# Designing a minibinder against single-stranded DNA-binding protein

The target is a single-stranded DNA-binding protein, possibly one domain of it: MSVNSVSLVGRAGRDPEVRYFESGSIVANLTLAVNRRSKQDEPDWFNLEIWGKQAQVAADYVKKGSLIGITGSFKLDQWKDKNTGEERQKPVVRVDRLELLGTRRDDESRFNNQQQNMPHTNEEDIPF

The starting design is a 64-residue minibinder: MTRAEARRRFYAEALRRFPGDGDRAAMLADNIANGLAGEDDPYVNVLSDRDVREMVEYYLRFYQ

In silico complex, binder last:
């Protein structure tokens, strides 16, 4: 195996999209917002793909805004848009391990339901 | 079944849906097979034709 390792800590940008298959396989997809050190307000966004038992963990415990840590490998998917023919690419992290870092925040989903209409993931919006 | 066998089935299914687009088919087949098998396991569960079709359909949603 070559060297290909990614470790990130960040907040889920949405609830995981989870799919179960007849064979018992499970896949989950979500985005992860990772803050920069710089004064830029915008985080770096990563696409996470998770298969297997870790996908079930994501389905059970990860919500929009959850603080998680991941380790995995990086892949750059490339294709041509079926409609326009435009070259497309998507950086994706295939997650090997998922760590739940904000388990005290079960009440966050209740607060999110009561928030008016501006869900975003900066630290000021997360109930503590 | 082996990861390689699963990959070949994913490739064939993807290519059937988008004839002539071998690059997309290869990318999808690699992604699904490598996700299913894990890094250290050259084997995956036996897949039905429905599993193959549905896994390819799932991935195509993200790579239109």
């Amino acid at each position: 195996m070559s060297v290909n390792s990614v470790s990130l800590v960040g907040r889920a940008g949405r609830d995981p999209e989870v799919r179960y298959f007849e064979s018992g396989s499970i896949v989950a997809n979500l985005t992860l917002a990772v803050n920069r050190r710089s004064k830029q307000d915008e985080p770096d966004w990563f696409n996470l793909e998770i298969w297997g038992k870790q996908a079930q963990v994501a389905a059970d415990y990860v919500k929009k805004g959850s603080l998680i840590g991941i380790t995995g490998s990086f892949k750059l998917d490339q294709w041509k848009d079926k409609n326009t023919g435009e070259e497309r690419q998507k950086p994706v992290v295939r997650v090997d391990r998922l760590e739940l870092l904000g388990t005290r925040r079960d009440d966050e989903s209740r607060f999110n339901n009561q928030q008016q209409n501006m869900p975003h993931t900066n630290e000021e919006d997360i109930p503590f | 079944m082996t990861r390689a066998e699963a990959r070949r089935r994913f490739y064939a299914e993807a290519l059937r849906r988008f004839p002539g687009d071998g690059d997309r088919a290869a990318m999808l087949a690699d992604n699904i097979a490598n996700g299913l098998a894990g890094e250290d396991d050259p084997y995956v569960n036996v897949l039905s034709d429905r599993d193959v079709r549905e896994m390819v359909e799932y991935y195509l949603r993200f790579y239109q």

The site lies mostly on the target's strands, where aromatic F21, W51 and W79 sit among charged residues such as E17, R19, E49, K75 and D77. Loops contribute target E22, S23 and K82. The binder approaches with its second and third helices and nearby loops.

All structures and binding outcomes here come from computation, and none has been measured. Each mutant is a changed binder, built from and compared with the baseline, the best design so far.

## The binder's tail and helix 2

F62L, at the end of helix 3, is predicted to boost binding. The phenylalanine rests against target N29, whereas the leucine has no steady partner. The pose shifts, and binder D21 gains a salt bridge to target K80, so the smaller side chain may help by letting the binder resettle. This mutant becomes the baseline.

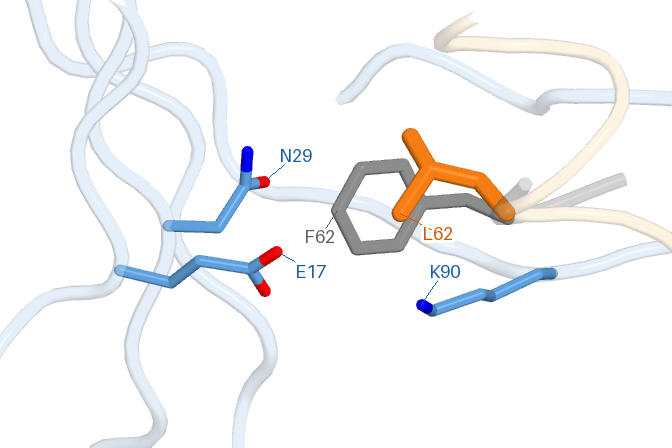
F62L near target E17, N29 and K90, with the old side chain gray, the new one orange and target residues blue. In every panel, a dashed line is a polar contact in that particular model; the discussion ignores those that don't recur across predictions.

D23S with A33L, both in helix 2, outperforms the baseline in silico. Binder residue 23 only grazes target K80 in either form, and residue 33 makes no lasting contact. Binder R3 loses an unfavorable approach to target R94, but the contacts do not clearly explain the gain. Both changes carry forward.

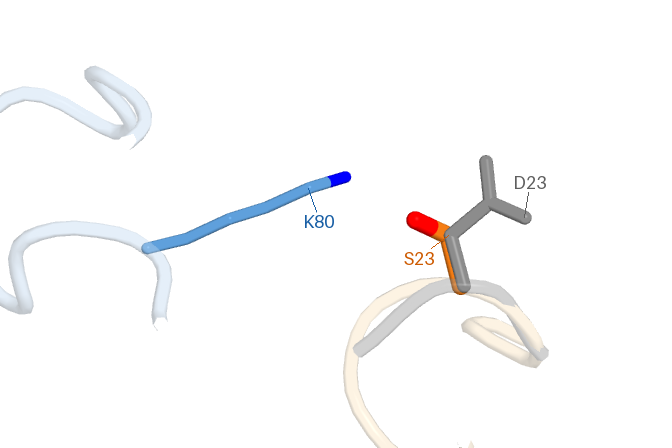
D23S beside target K80.

N34D with Y63Q is expected to reduce affinity sharply. In helix 2, residue 34 loses its backbone hydrogen bond to target R94. In the tail, Y63 hydrogen-bonds to target D77 and packs against D77, W79 and K90, while glutamine retains only W79. The pose shifts, and the missing ring is a plausible cause, though not an isolated one.

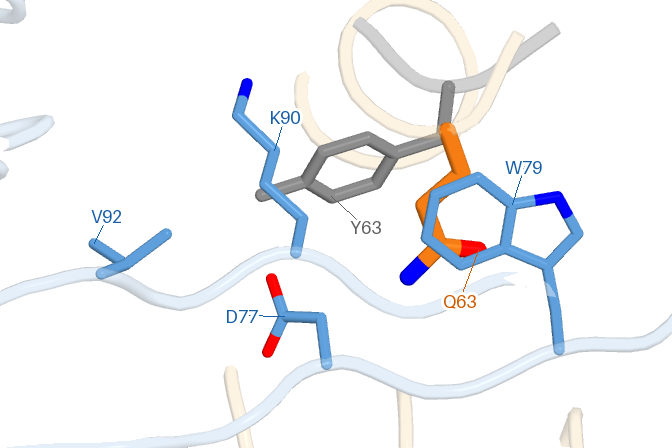
Y63Q among target D77, W79, K90 and V92.

## Helix 3 and the surface around target F21 and W51

The mutant combining G22E, N45V and Y58F is predicted to be helpful. Binder E22 makes no steady contact, but V45, in a loop, gains packing against target S23. Without its hydroxyl, residue 58 gives up a hydrogen bond to target N29 and now lies against E17, R19, V27 and N29, leaving F21. Added packing may explain the gain, and all three changes enter the baseline.

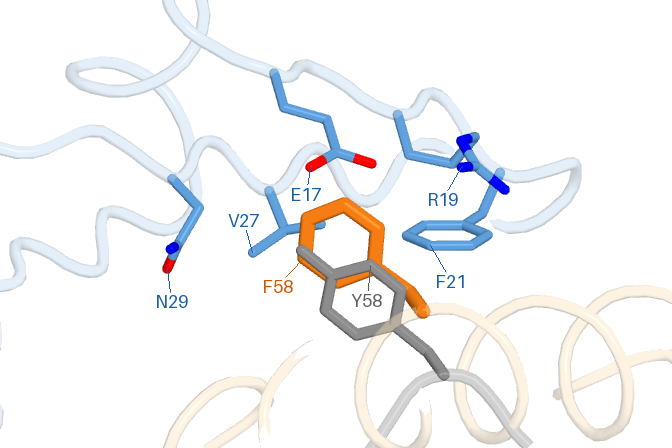
Y58F with target E17, R19, F21, V27 and N29.

Together, G35V, D51A and M55I are predicted to diminish binding greatly, and no reliable pose emerges. In the baseline, binder G35 skims target W51 and R94, D51 hydrogen-bonds to the backbone of target E22 and S23, and M55 touches target F21 and W51. Alanine cannot make those side-chain hydrogen bonds, and branched residues might crowd the other two positions.

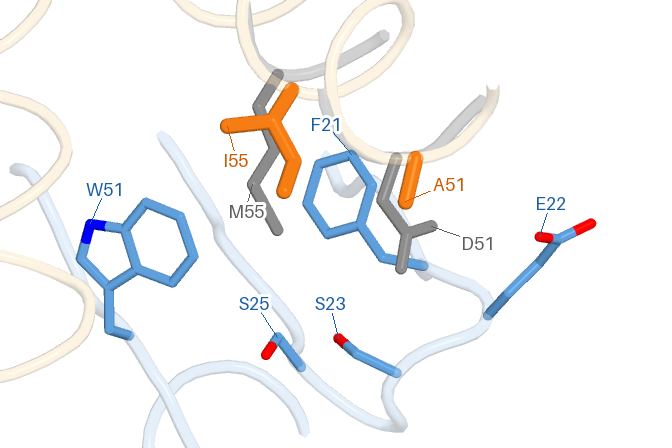
D51A and M55I, laid onto the earlier pose, near target F21, E22, S23, S25 and W51.

The D21N, Y59H and L62A mutant underperforms badly in silico. Binder residue 21 trades packing on target K82 for a hydrogen bond to the K80 backbone. Histidine keeps the tyrosine's hydrogen bond to target E49 but not the one to W51. Alanine loses the contact with target N29 that L62 makes in this baseline. Smaller side chains may leave helix 3 poorly seated.

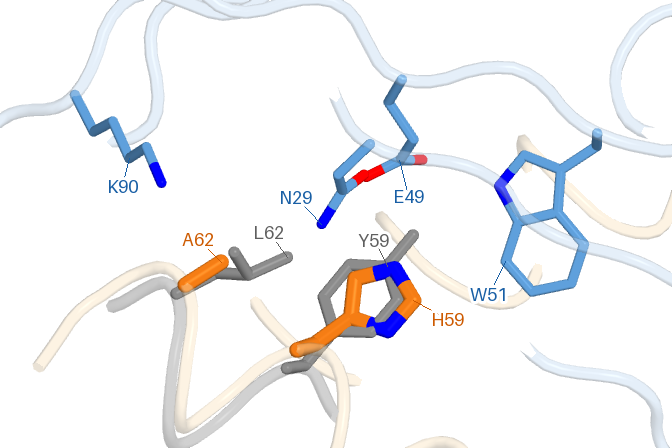
Y59H and L62A with target N29, E49, W51 and K90.

Y59I alone is predicted to be harmful. Isoleucine still packs against target W51 but cannot hydrogen-bond to it or to E49. This suggests that the position needs the tyrosine's reach and hydroxyl as well as its nonpolar surface.

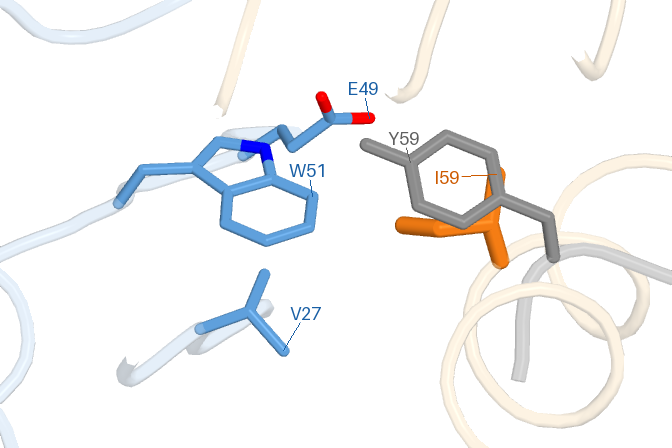
Y59I near target V27, E49 and W51.

F58M is predicted to be harmless, scarcely altering binding. Methionine keeps the packing on target R19 and V27 while losing E17 and N29, so a flexible nonpolar chain seems an adequate substitute for the ring. The baseline retains F58.

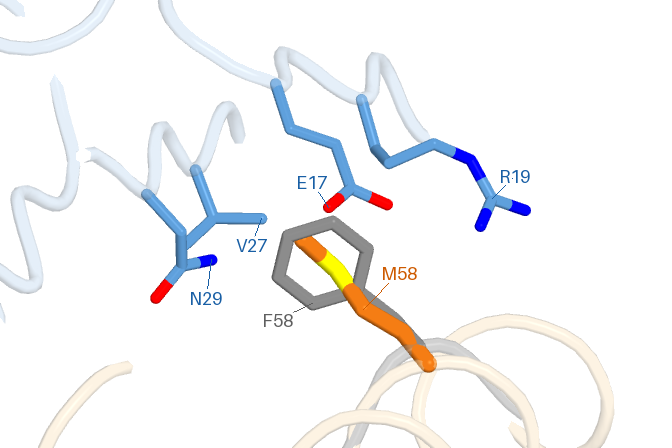
F58M against target E17, R19, V27 and N29.

Combining L36K, E54D and F58Q is expected to reduce affinity. Binder K36 stays against target W51 and adds a hydrogen bond to S25, while the shortened residue 54 still touches target F21. Glutamine replaces the broad packing of F58 with a hydrogen bond to target R19. The new polar contacts apparently fail to repay the lost packing.

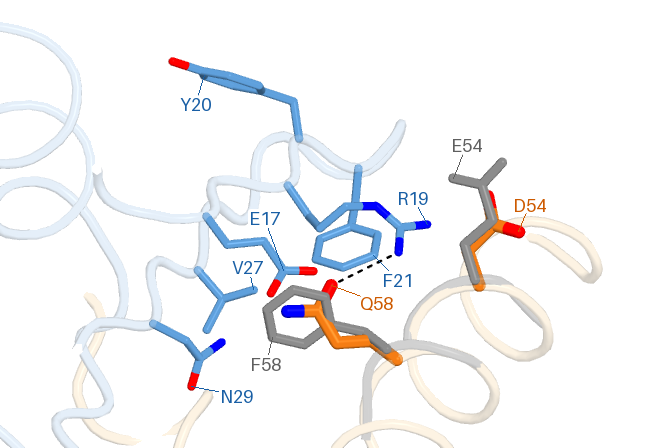
F58Q and E54D with target E17, R19, Y20, F21, V27 and N29.

## Helix 2 and the stretch around target W79

R24E, M27G and V46A together are predicted to diminish binding severely. Binder residue 24 moves from target W79 to K82, glycine loses the methionine's packing on target D77 and W79, and residue 46 remains marginal. Uncovering W79 probably hurts, and glycine may also loosen the helix.

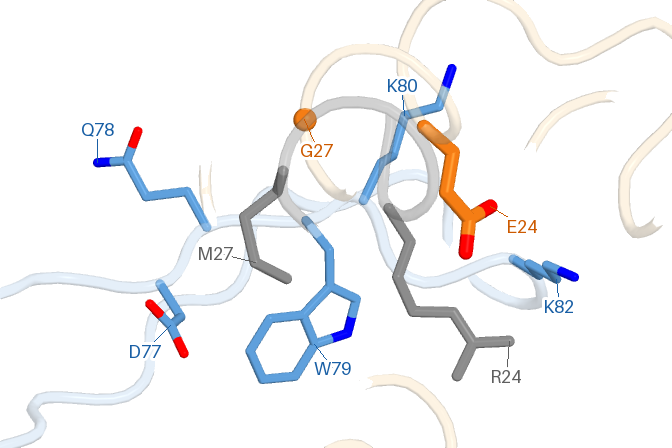
M27G and R24E along target D77, Q78, W79, K80 and K82.

The D21Q, R24L and G35M mutant falls far below the baseline in silico. Binder Q21 gains hydrogen bonds to target D81 and the K82 backbone, L24 stays on W79, and M35 presses against W51 and R94. However, binder I32 and M55 both lose target W51. Bulk at position 35 may displace these existing contacts.

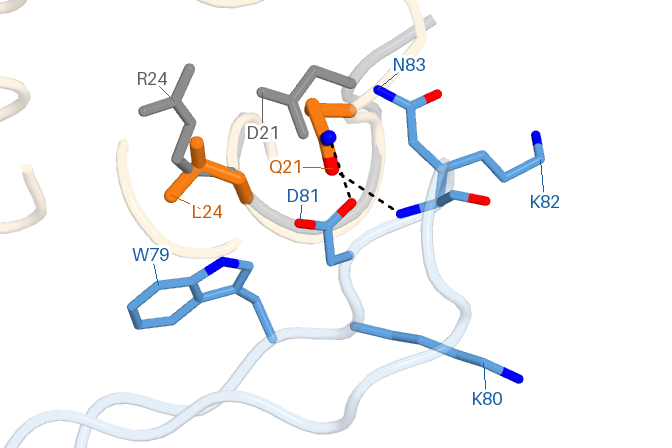
D21Q and R24L near target W79, K80, D81, K82 and N83.

## Charge and packing along helix 3

L47F with R61H is predicted to be harmful. Binder loop residue 47 hardly reaches target S23 in either form. Histidine, shorter and mostly neutral, loses the arginine's salt bridge to target E17. That bridge may be worth more than relief from the like charge of nearby target R19.

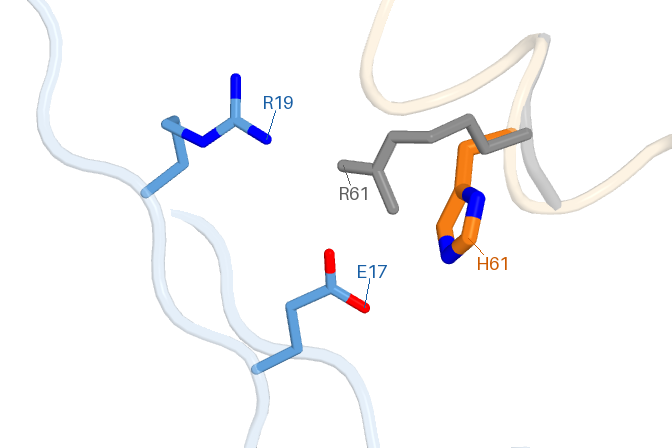
R61H beside target E17 and R19.

M55Q by itself is expected to reduce affinity substantially. Methionine spans target F21 and W51, while glutamine touches only F21, and binder I32 also loses W51. Since the two side chains are similar in length, the polar amide is the likely misfit between these rings.

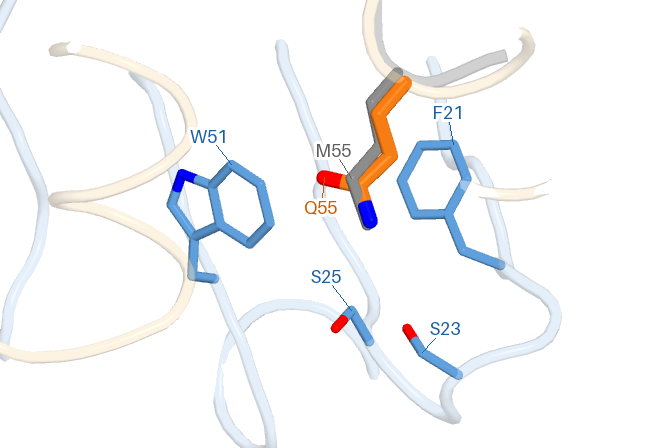
M55Q with target F21, S23, S25 and W51.

## Helix 2 and the aromatic contacts

M27H alone underperforms by a wide margin in silico. Methionine lies across target D77 and W79, but histidine merely brushes D77. The hydrogen bonds from binder S23 to target K80 and from binder N31 to target K75 also disappear, suggesting that M27 helps seat the whole helix.

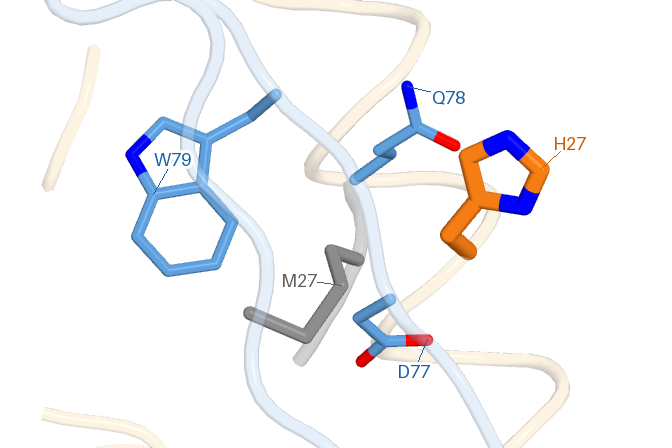
M27H near target D77, Q78 and W79.

P19D, N31D and Y59V in combination are predicted to be very harmful. Binder residue 19 loses its backbone hydrogen bond to target K82. Residue 31 exchanges hydrogen bonds to target K75 and D77 for a salt bridge to R94, bringing its negative charge close to E49. Valine at 59, like isoleucine, keeps only packing on target W51. Any of these could contribute.

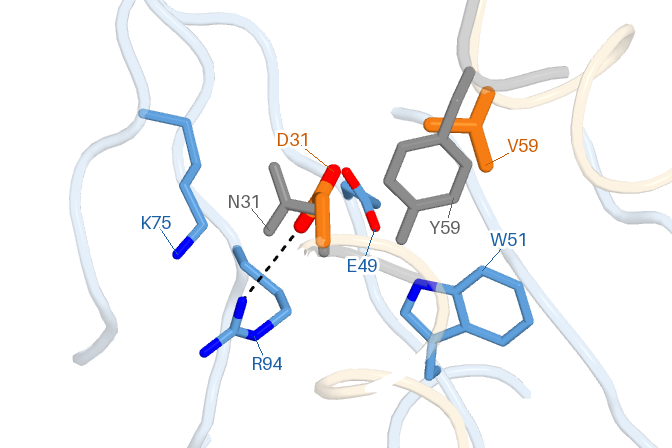
N31D and Y59V with target E49, W51, K75 and R94, the old binder laid onto the new pose.

R24F, M27L and E54F together are expected to reduce affinity markedly. Each keeps its target partners: W79 for residue 24, D77 and W79 for 27, and F21 for 54. These contacts do not explain the drop, although elsewhere binder I32 and M55 again lose target W51.

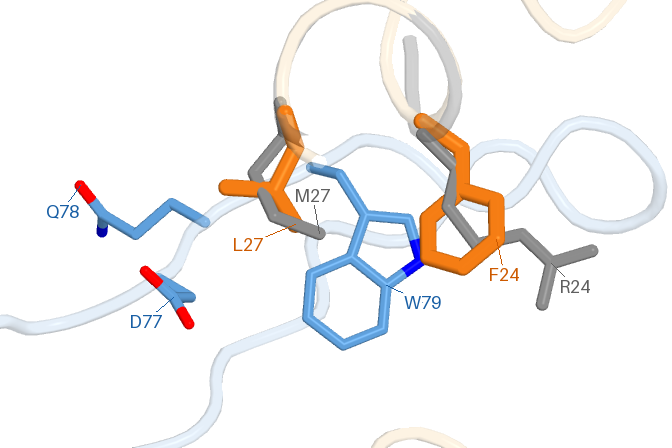
M27L and R24F against target D77, Q78 and W79.

L36N with Y63K is predicted to diminish binding drastically, leaving no dependable pose. In the baseline, binder L36 covers target W51, while Y63 hydrogen-bonds to target K75 and D77 and packs on D77, W79 and K90. Asparagine offers less nonpolar surface, and lysine would put a positive charge near target K75 and K90. Either could be responsible.

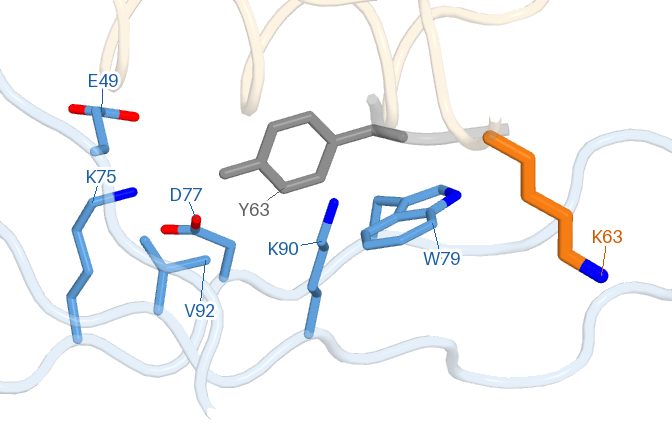
Y63K, laid onto the earlier pose, among target E49, K75, D77, W79, K90 and V92.

## What the target wants

The best design carries G22E, D23S, A33L, N45V, Y58F and F62L. It far outperforms the start in silico, with a confidently modelled interface.

Its sequence is: MTRAEARRRFYAEALRRFPGDESRAAMLADNILNGLAGEDDPYVVVLSDRDVREMVEFYLRLYQ

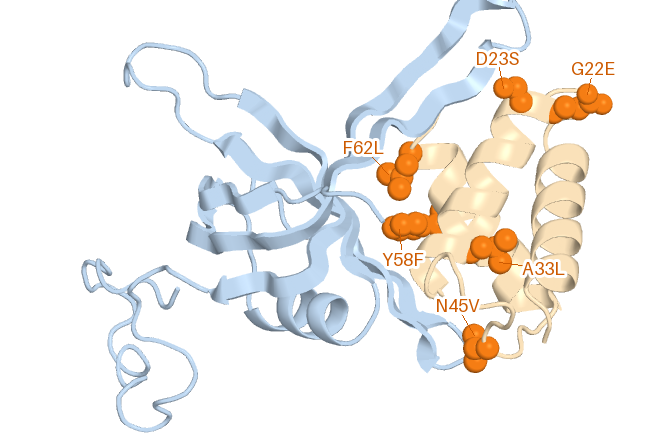
The final complex, with the target pale blue, the binder pale orange and side chains that differ from the start as orange spheres.

The predictions favor nonpolar cover for the target's aromatic residues, edged by well-placed hydrogen bonds. Single changes give the clearest evidence: methionine at binder 27 against target D77 and W79, methionine at 55 between target F21 and W51, and tyrosine at 59 bonding to target E49 and W51. Position 58 accepts phenylalanine or methionine over target R19 and V27, and 62 prefers leucine to phenylalanine.

Combined changes suggest, less firmly, keeping binder Y63 by target D77 and W79, neutral N31 by target K75 and D77, D51 on the target's E22–S23 backbone, and R61 opposite target E17. Binder I32 and L36 complete the cover of target W51.

The predictions argue against polar replacements at 27 and 55, losing the tyrosine at 59 and, tentatively, bulk at 35. They also disfavor new contacts that come at the expense of existing packing on target W51 and W79.